Mutating a nanobody against a DUF695 protein

The target is a DUF695 domain-containing protein from Niastella yeongjuensis, possibly just one domain of it. Its binding site combines beta strands, their neighbouring loops and part of a helix.

Target sequence: MAYLILTSNHSKTNNTKHYVGGQLLTDIRILAICKYEDAPGYYLFYCGADWNEFTDTYHDSIEDAIDQAEFEFANTHSDWIFTRK

Starting nanobody: QVQLVESGGGLVQAGGSLRLACIASGRNFLSYAFAWFRQAPGKEREFVAAISASGRFKYYGESVKGRFTISRDNAKNTVYLQMNRLKPEDTAVYFCAAEYPSGYTIDDPSGEFFWGQGTQVTVSS

In silico complex, binder last:
């Protein structure tokens, strides 16, 4: 599992727009990558500042999830915090 | 590249229930988020419900909250809409939609919604 706290150094690229309930999601502050046993790939979770989760995307590898985050938020690739498990 | 076929529509009396199914064919069912939209004659297409790729995040339009439930069954490549306490105002063609899968989602020309052909729901008073 890995997470990333977005700072002012991580500019939105506007390459992706997330709609939840028909409304544009604008307050993503934390990204998390998780692996669950019920699927072979990795989930990228999009969270607010208090870790409340809004939505997710699904990726075949952790590298694909990290690449998606960079596609959406610039300068993120090297700032991930990896947990032991 | 994903194809969607809706089923389960029909005529039902007010207060009744229907369960719509959306069967996805093609690869990468797990990579898609899904939504249901509806369109009544002479009106714009209206958001009904959405479910994230993981299935953990579900969202509903205000007019259906508490009455409709979206779900997905990854083993059957199927998304469901359970519609309870139906009202005449729910009469519409219901469309299943799939949102772009993982990877470079915005830059893929197929990354917009993929739409089914729709299923008619008619609620009589």
């Amino acid at each position: 599992m890995a997470y990333l706290i977005l700072t002012s150094n991580h500019s939105k690229t506007n390459n992706t727009k997330h709609y939840v309930g028909g409304q544009l999601l604008t307050d993503i502050r934390i990204l998390a990558i998780c692996k669950y046993e019920d699927a072979p790939g990795y989930y990228l979770f999009y969270c607010g500042a208090d870790w409340n989760e809004f939505t997710d995307t699904y990726h075949d590898s952790i590298e694909d999830a990290i690449d998606q985050a960079e596609f959406e938020f610039a300068n993120t690739h090297s700032d991930w915090i990896f947990t032991r498990k | 590249q994903v194809q969607l076929v809706e089923s389960g529509g029909g005529l039902v009396q007010a207060g009744g229930s229907l369960r719509l199914a959306c069967i996805a064919s093609g690869r990468n069912f797990l990579s898609y988020a899904f939504a249901w939209f509806r369109q009544a004659p002479g009106k714009e297409r209206e958001f009904v419900a959405a479910i994230s790729a993981s299935g953990r995040f579900k969202y509903y339009g205000e007019s259906v909250k508490g009455r409709f439930t979206i779900s997905r069954d990854n083993a059957k490549n199927t998304v469901y809409l359970q519609m309870n306490r139906l009202k005449p105002e729910d009469t519409a063609v219901y469309f299943c939609a799939a949102e772009y899968p993982s990877g470079y989602t915005i830059d893929d020309p197929s990354g917009e919604f993929f739409w089914g052909q729709g299923t008619q729901v008619t609620v009589s008073s």

Residues are numbered sequentially along each chain, not by an antibody scheme. All structures and binding outcomes here are computed, not measured.

The starting binder leans on its CDR2 loop. Its S52, A53 and S54 hydrogen bond to target D56, while its R56, F57 and Y59 meet a patch that includes target F45, E53 and F54. Each candidate adds mutations to the best design so far and is compared with it.

The first candidate is S52G + Y104F. Binder S52 hydrogen bonds to target D56, and Y104, in CDR3, grazes target Q68 and F71. The binder's predicted grip is loosened, and the starting design stays. No reliable pose emerges, so new contacts cannot be read. Both mutations remove a hydroxyl, and the one bonded to D56 seems the likelier loss.

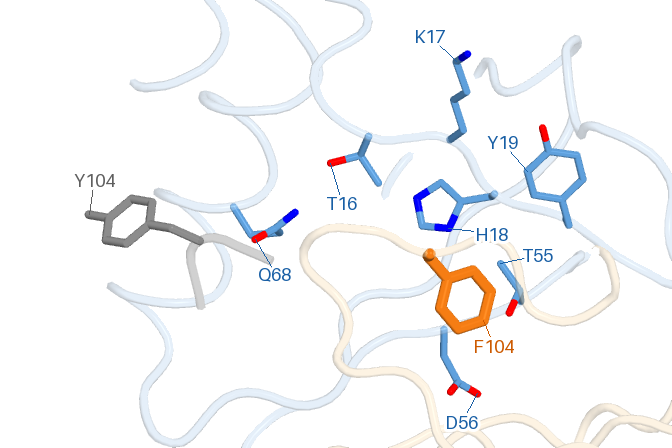
Y104F near target T16, K17 and Q68, with the variant laid onto the earlier pose, the old side chain gray, the new one orange and target residues blue. Here and below, any dashes link polar atoms that lie close in one sampled model; some don't hold up in repeat predictions, and the text doesn't count them.

Next comes S31H + F57M. Binder S31, in CDR1, only brushes target Y58, while F57 lies against target F45 and the stretch from E53 to D56. The predicted effect is much stronger binding, and this becomes the best design so far. H31 packs against target Y58 and hydrogen bonds to D60, whereas M57 keeps only target E53 and F54. Histidine's longer reach and polar ring plausibly help, though the two mutations are not tested apart.

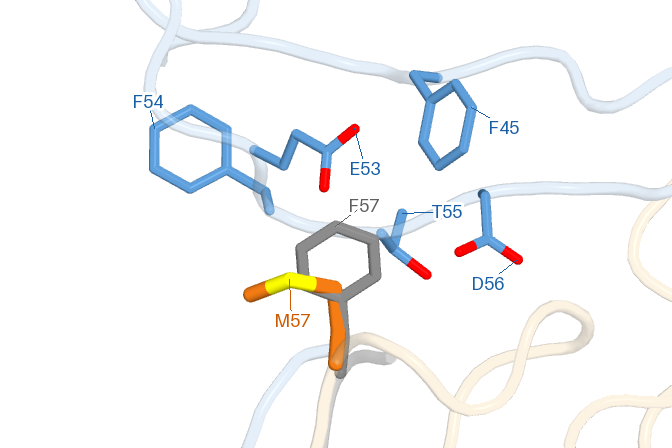
F57M beside target F45, E53, F54, T55 and D56.

In S102G + G103R, the old serine hydrogen bonds to target Q68 and the old glycine skims target T16. In this model, the pair appears to leave the binder better at binding, and both are kept. The backbone of G102 bonds to target T16 and Q68, while R103 hardly reaches Q68. The gain may come from how the CDR3 backbone settles.

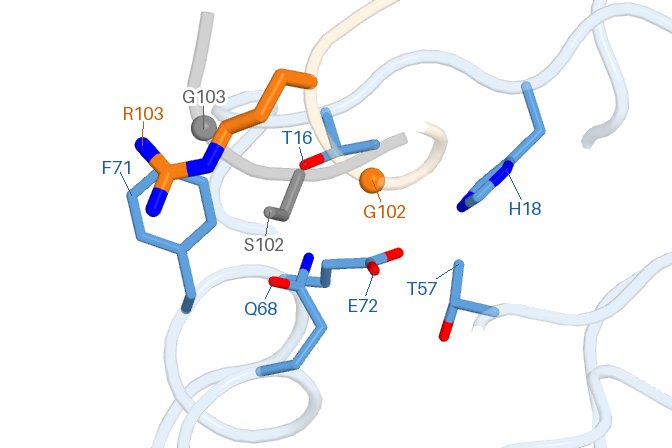
S102G + G103R near target T16, Q68, F71 and E72.

The binder is then altered by L30P + S52G + Y59N + P101I. Its L30 rests on target Y58, S52 bonds to target D56, Y59 touches target V20 and bonds to the F54 backbone, and P101 rests on target T57. Its modelled grip is greatly loosened, and the set is dropped. Again there is no trustworthy pose. S52G is common to both such failures, but here any of the disturbed contacts could matter.

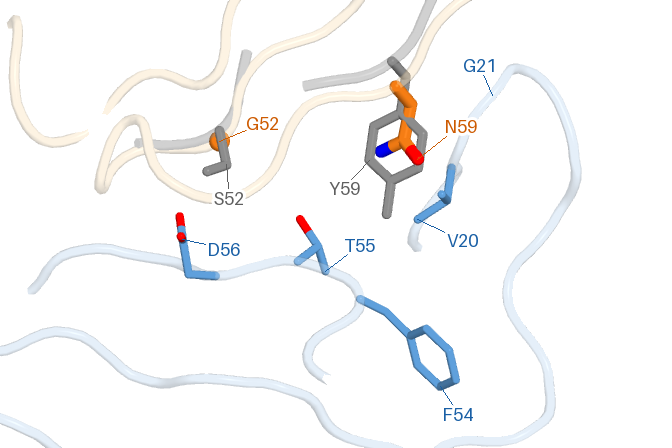
Y59N and S52G with target V20, G21, F54 and D56.

S54K + D107N replaces a serine that touches target Y43 and bonds to D56 through both backbone and side chain, plus an aspartate with no stable contact. Binding is predicted to get weaker, so neither is kept. K54 reaches target Y36 and F45 and forms a salt bridge with D38, and N107 engages target Y19. However, the side-chain bond to target D56 is gone, which may outweigh these additions.

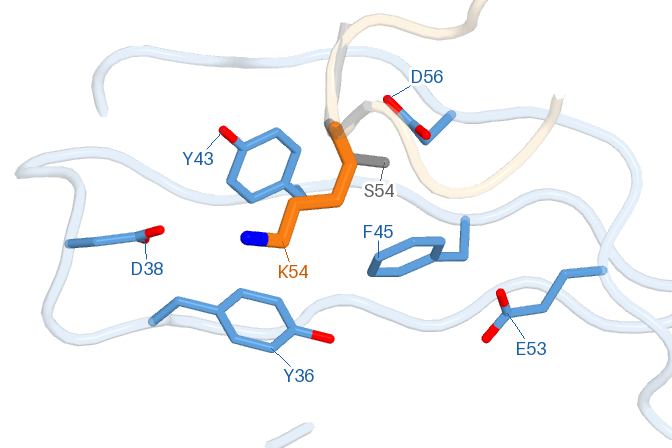
S54K among target Y36, D38, Y43, F45 and D56.

The next candidate is A53T + R56K + E99R + I106V. Binder A53 bonds to target D56 through its backbone, R56 lies on target F45 and pairs with E53, and E99 and I106 have no lasting contact. The model suggests a better binder, and all four carry forward. T53 adds a side-chain hydrogen bond to target D56, K56 preserves the arginine's contacts, R99 grazes target K17, and V106 stays clear. Binder S54 and M57 also gain packing on target F45. Another hydroxyl at the aspartate is an attractive explanation, though not an isolated one.

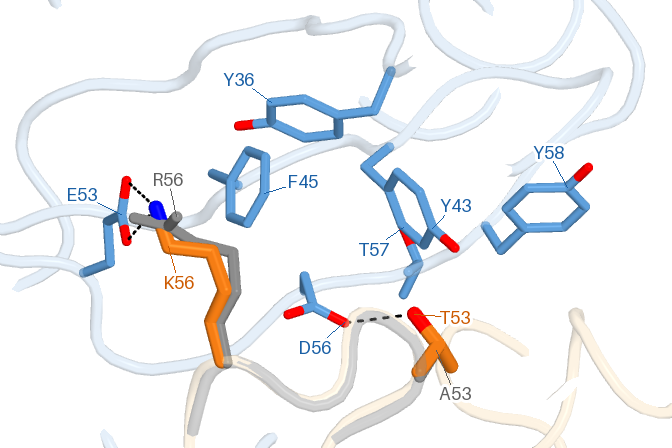
A53T and R56K with target F45, E53 and D56.

With Y59F + R99I, the binder changes the tyrosine that touches target V20 and bonds to the F54 backbone, and the arginine that grazes target K17. Its predicted hold slackens, and the pair is discarded. F59 still meets V20 but has no hydroxyl for the bond, and I99 makes no steady contact. New CDR3 contacts with target N15 and K17 apparently fail to compensate.

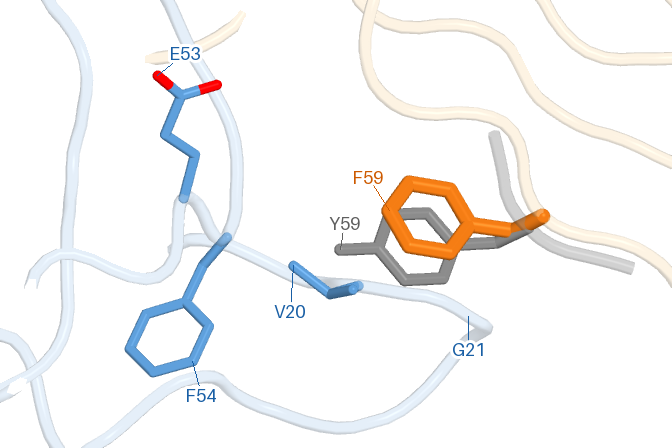
Y59F beside target V20, G21 and F54.

Y104F + D108I alters a tyrosine now resting on target N15 and an aspartate without a regular partner. The expected effect is weaker binding, and neither stays. F104 lies against target D67 and F71 instead, I108 finds no partner, and binder G102 loses its bond to target T16. The more hydrophobic ring may draw CDR3 away from that polar loop.

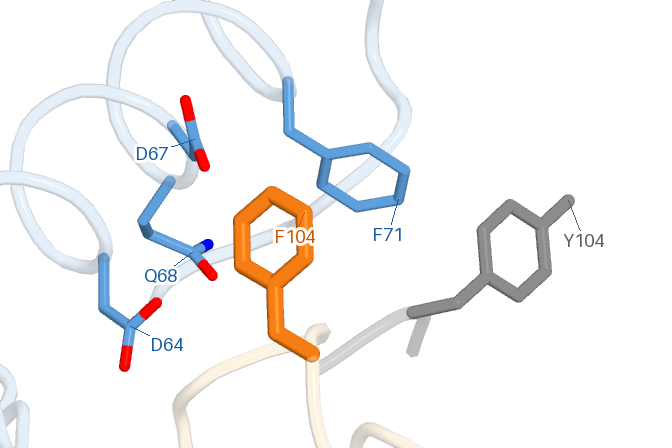
Y104F near target D67, Q68 and F71, with the old binder laid onto the new pose.

In T53K + Y104F, the threonine holds target D56 through backbone and side chain, and the tyrosine touches target N15. In this model the binder appears far worse, and the candidate is set aside. K53 keeps the backbone bond but spreads over target D56, T57 and Y58, while F104 moves to target F71. Binder P101 and G102 lose contacts with target T57 and T16 respectively. A long lysine may crowd this spot, although Y104F could share the blame.

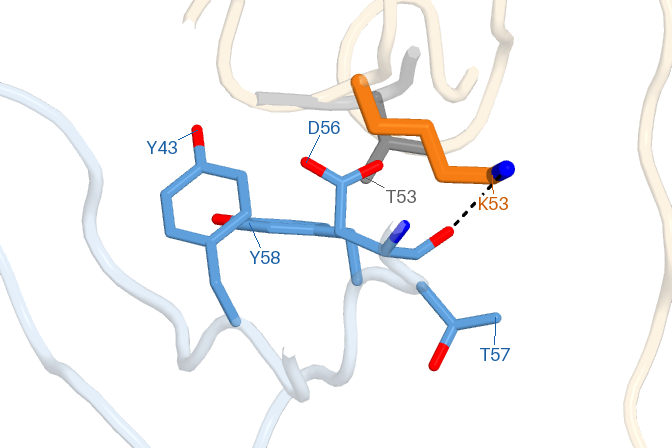
T53K against target D56, T57 and Y58.

Now the binder receives K56V + Y104F. Its K56 lies on target F45 and pairs with E53, and its Y104 touches target N15. The computed grip loosens, so both revert. V56 retains the packing but cannot form a salt bridge, and F104 has no stable contact. Either loss could be responsible.

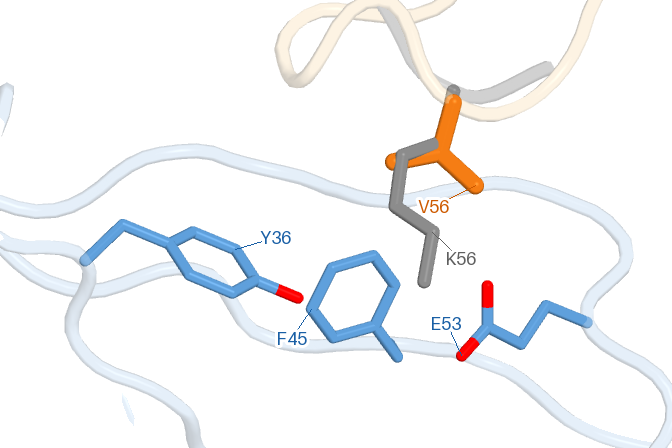
K56V near target Y36, F45 and E53.

M57I + E112D changes a methionine that now covers target F45 and E53 through D56, and a glutamate with no steady contact. Binding is expected to get stronger, making this the best design so far. I57 covers the same patch except D56, and D112 remains unengaged. Binder K56 shifts to target Y36, giving up F45 and its salt bridge. The stiffer, branched isoleucine may fit better, but the contacts alone do not explain the gain.

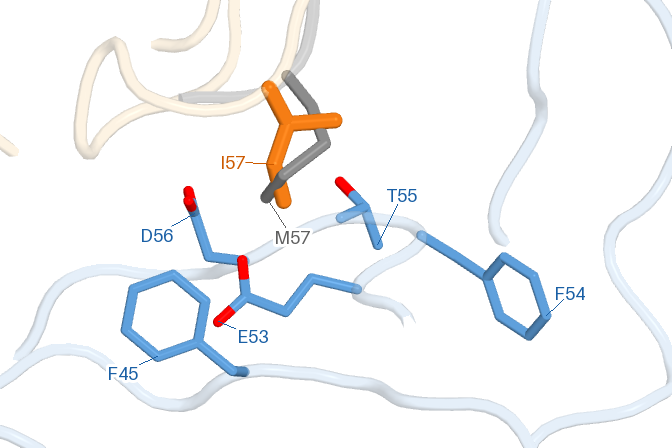
M57I against target F45, E53, F54 and T55.

T53S + Y59F changes residues whose side chains bond to target D56 and the target F54 backbone, respectively. The modelled binder appears worse, and the pair is left behind. Both side-chain bonds vanish, though F59 packs on target V20 and G21. Serine still has a hydroxyl, so threonine's methyl group may help to aim it.

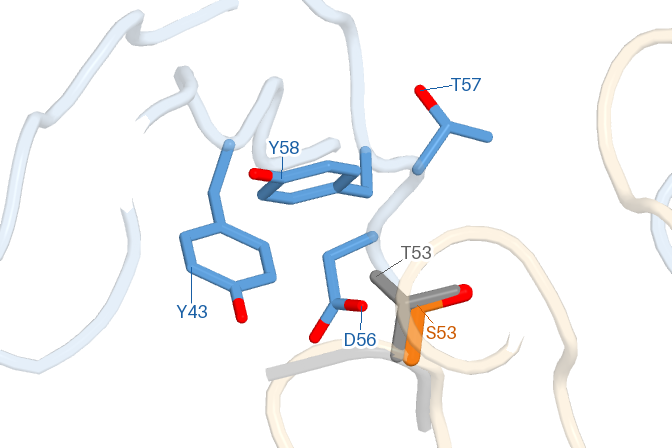
T53S beside target Y43, D56, T57 and Y58.

The binder is next altered by G102S + Y104N. Its G102 backbone bonds to target T16 and Q68, and Y104 now touches target N15 and F71. Its predicted grip is about the same, and the best design so far stands. S102 keeps both bonds, so they do not require glycine, and adds packing on target T57 and Q68. N104 trades ring contacts for hydrogen bonds to the target K17 backbone, while binder T105 loses its own bond there. These exchanges may roughly cancel.

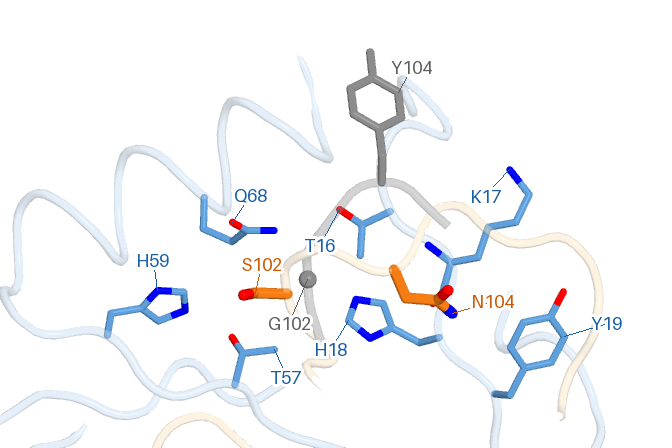
G102S + Y104N near target T16, K17, T57 and Q68.

G102P + V106L replaces the same bonded glycine and a valine that brushes target Y19. The predicted result is weaker binding, and neither is adopted. L106 is just as peripheral, but P102 rests on target T57 with both bonds gone, and binder Y104 leaves target N15 and F71. Proline lacks a backbone NH and restricts the loop, which probably accounts for these losses.

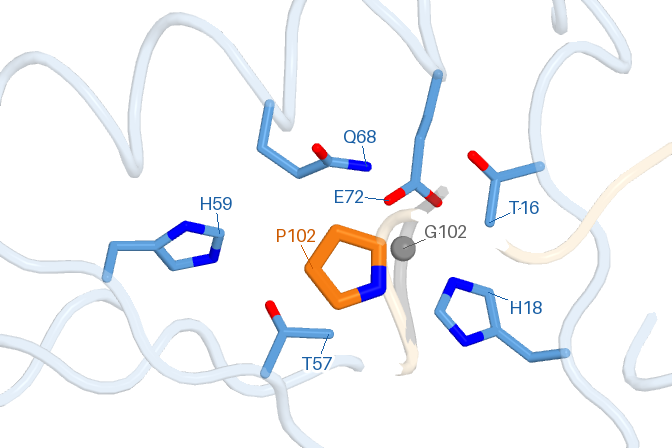
G102P near target T16, T57 and Q68.

In S54L + Y104F, the serine touches target Y43 and F45 and bonds to D56, and the tyrosine lies on target N15 and F71. The model points to a poorer binder, so both are dropped. F104 keeps its contacts, while L54 adds target Y36 but loses the side-chain bond to D56. As with lysine here, extra packing seems a poor substitute for the hydroxyl.

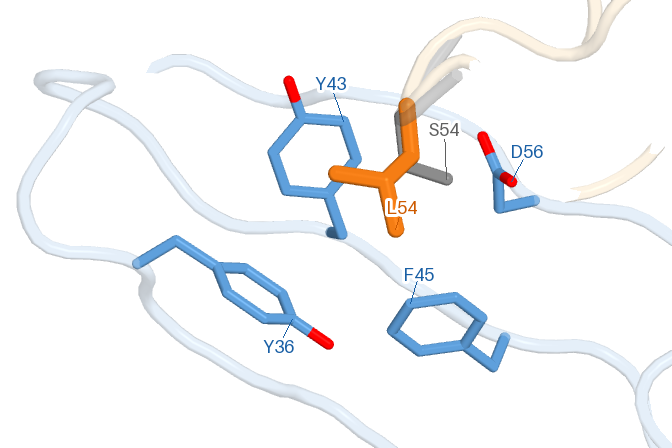
S54L among target Y36, Y43, F45 and D56.

H31R + T105D changes the histidine that meets target Y58 and D60, and the threonine bonded to the target K17 backbone. The binder's expected hold weakens, and the pair is not retained. R31 forms a salt bridge with D60 and bonds to the Y58 backbone but no longer packs on that residue, and D105 makes no lasting contact. The lost packing or the lost threonine bond may cost more than the charge pair returns.

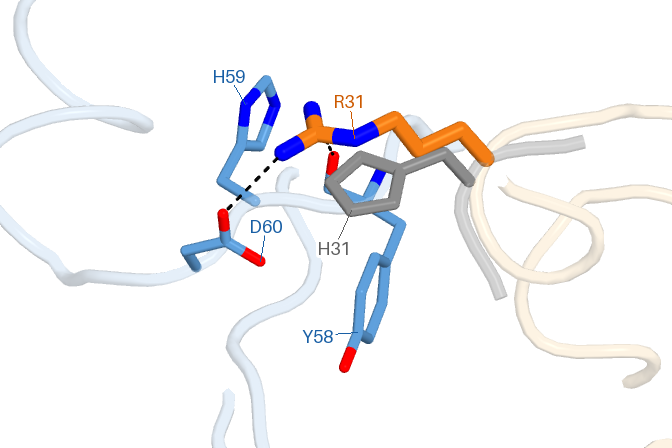
H31R beside target Y58, H59 and D60.

In L30H + P101N, the leucine rests on target P40 and Y58, and the proline on target T57. The computed binding gets weaker, and the mutations are not kept. H30 touches target A39 and Y58, and N101 stays on T57, but binder G102 loses its bonds to target T16 and Q68. Proline may hold its neighbour in position for them.

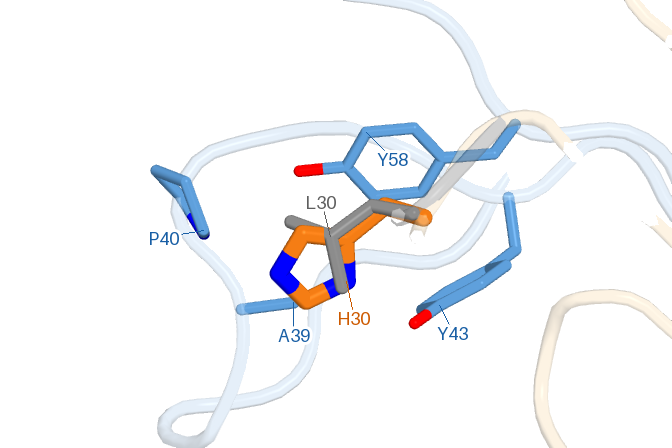
L30H near target A39, P40 and Y58.

The best design overall carries S31H + A53T + R56K + F57I + E99R + S102G + G103R + I106V + E112D. It has a confidently modelled interface and is predicted to bind far better than the start.

Final nanobody: QVQLVESGGGLVQAGGSLRLACIASGRNFLHYAFAWFRQAPGKEREFVAAISTSGKIKYYGESVKGRFTISRDNAKNTVYLQMNRLKPEDTAVYFCAARYPGRYTVDDPSGDFFWGQGTQVTVSS

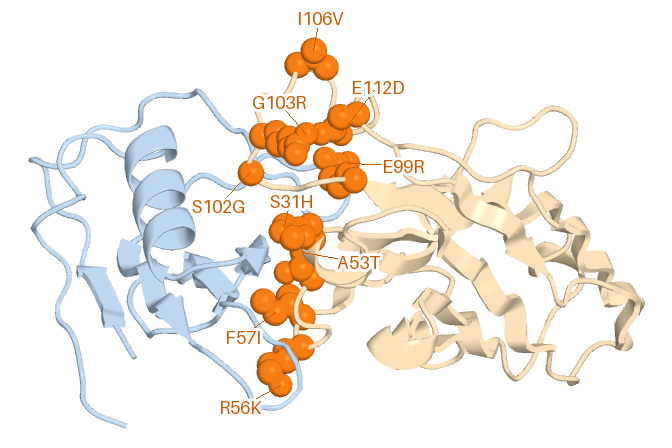
The final complex, with the target pale blue, the binder pale orange and side chains that differ from the start as orange spheres.

The predictions favor surrounding target D56 with small hydroxyl side chains: serine at binder 52 and 54 and threonine at 53. They favor an aliphatic residue, ultimately isoleucine, at binder 57 against target F45 and E53 through T55, and tyrosine at 59 to bond to the target F54 backbone. Lysine is retained at binder 56, though its salt bridge appears dispensable. In CDR1, leucine at 30 and histidine at 31 suit target Y58, with the histidine also reaching D60.

In CDR3, the predictions favor proline at 101, glycine or serine at 102 with its backbone free to bond to target T16 and Q68, and threonine at 105 near target K17. Tyrosine suits 104, and asparagine is tolerated there alongside S102. They argue against glycine at binder 52, long side chains at 53 or 54, proline at 102, and phenylalanine at 59 or 104. Because every mutation is tested with others, these preferences remain inferences.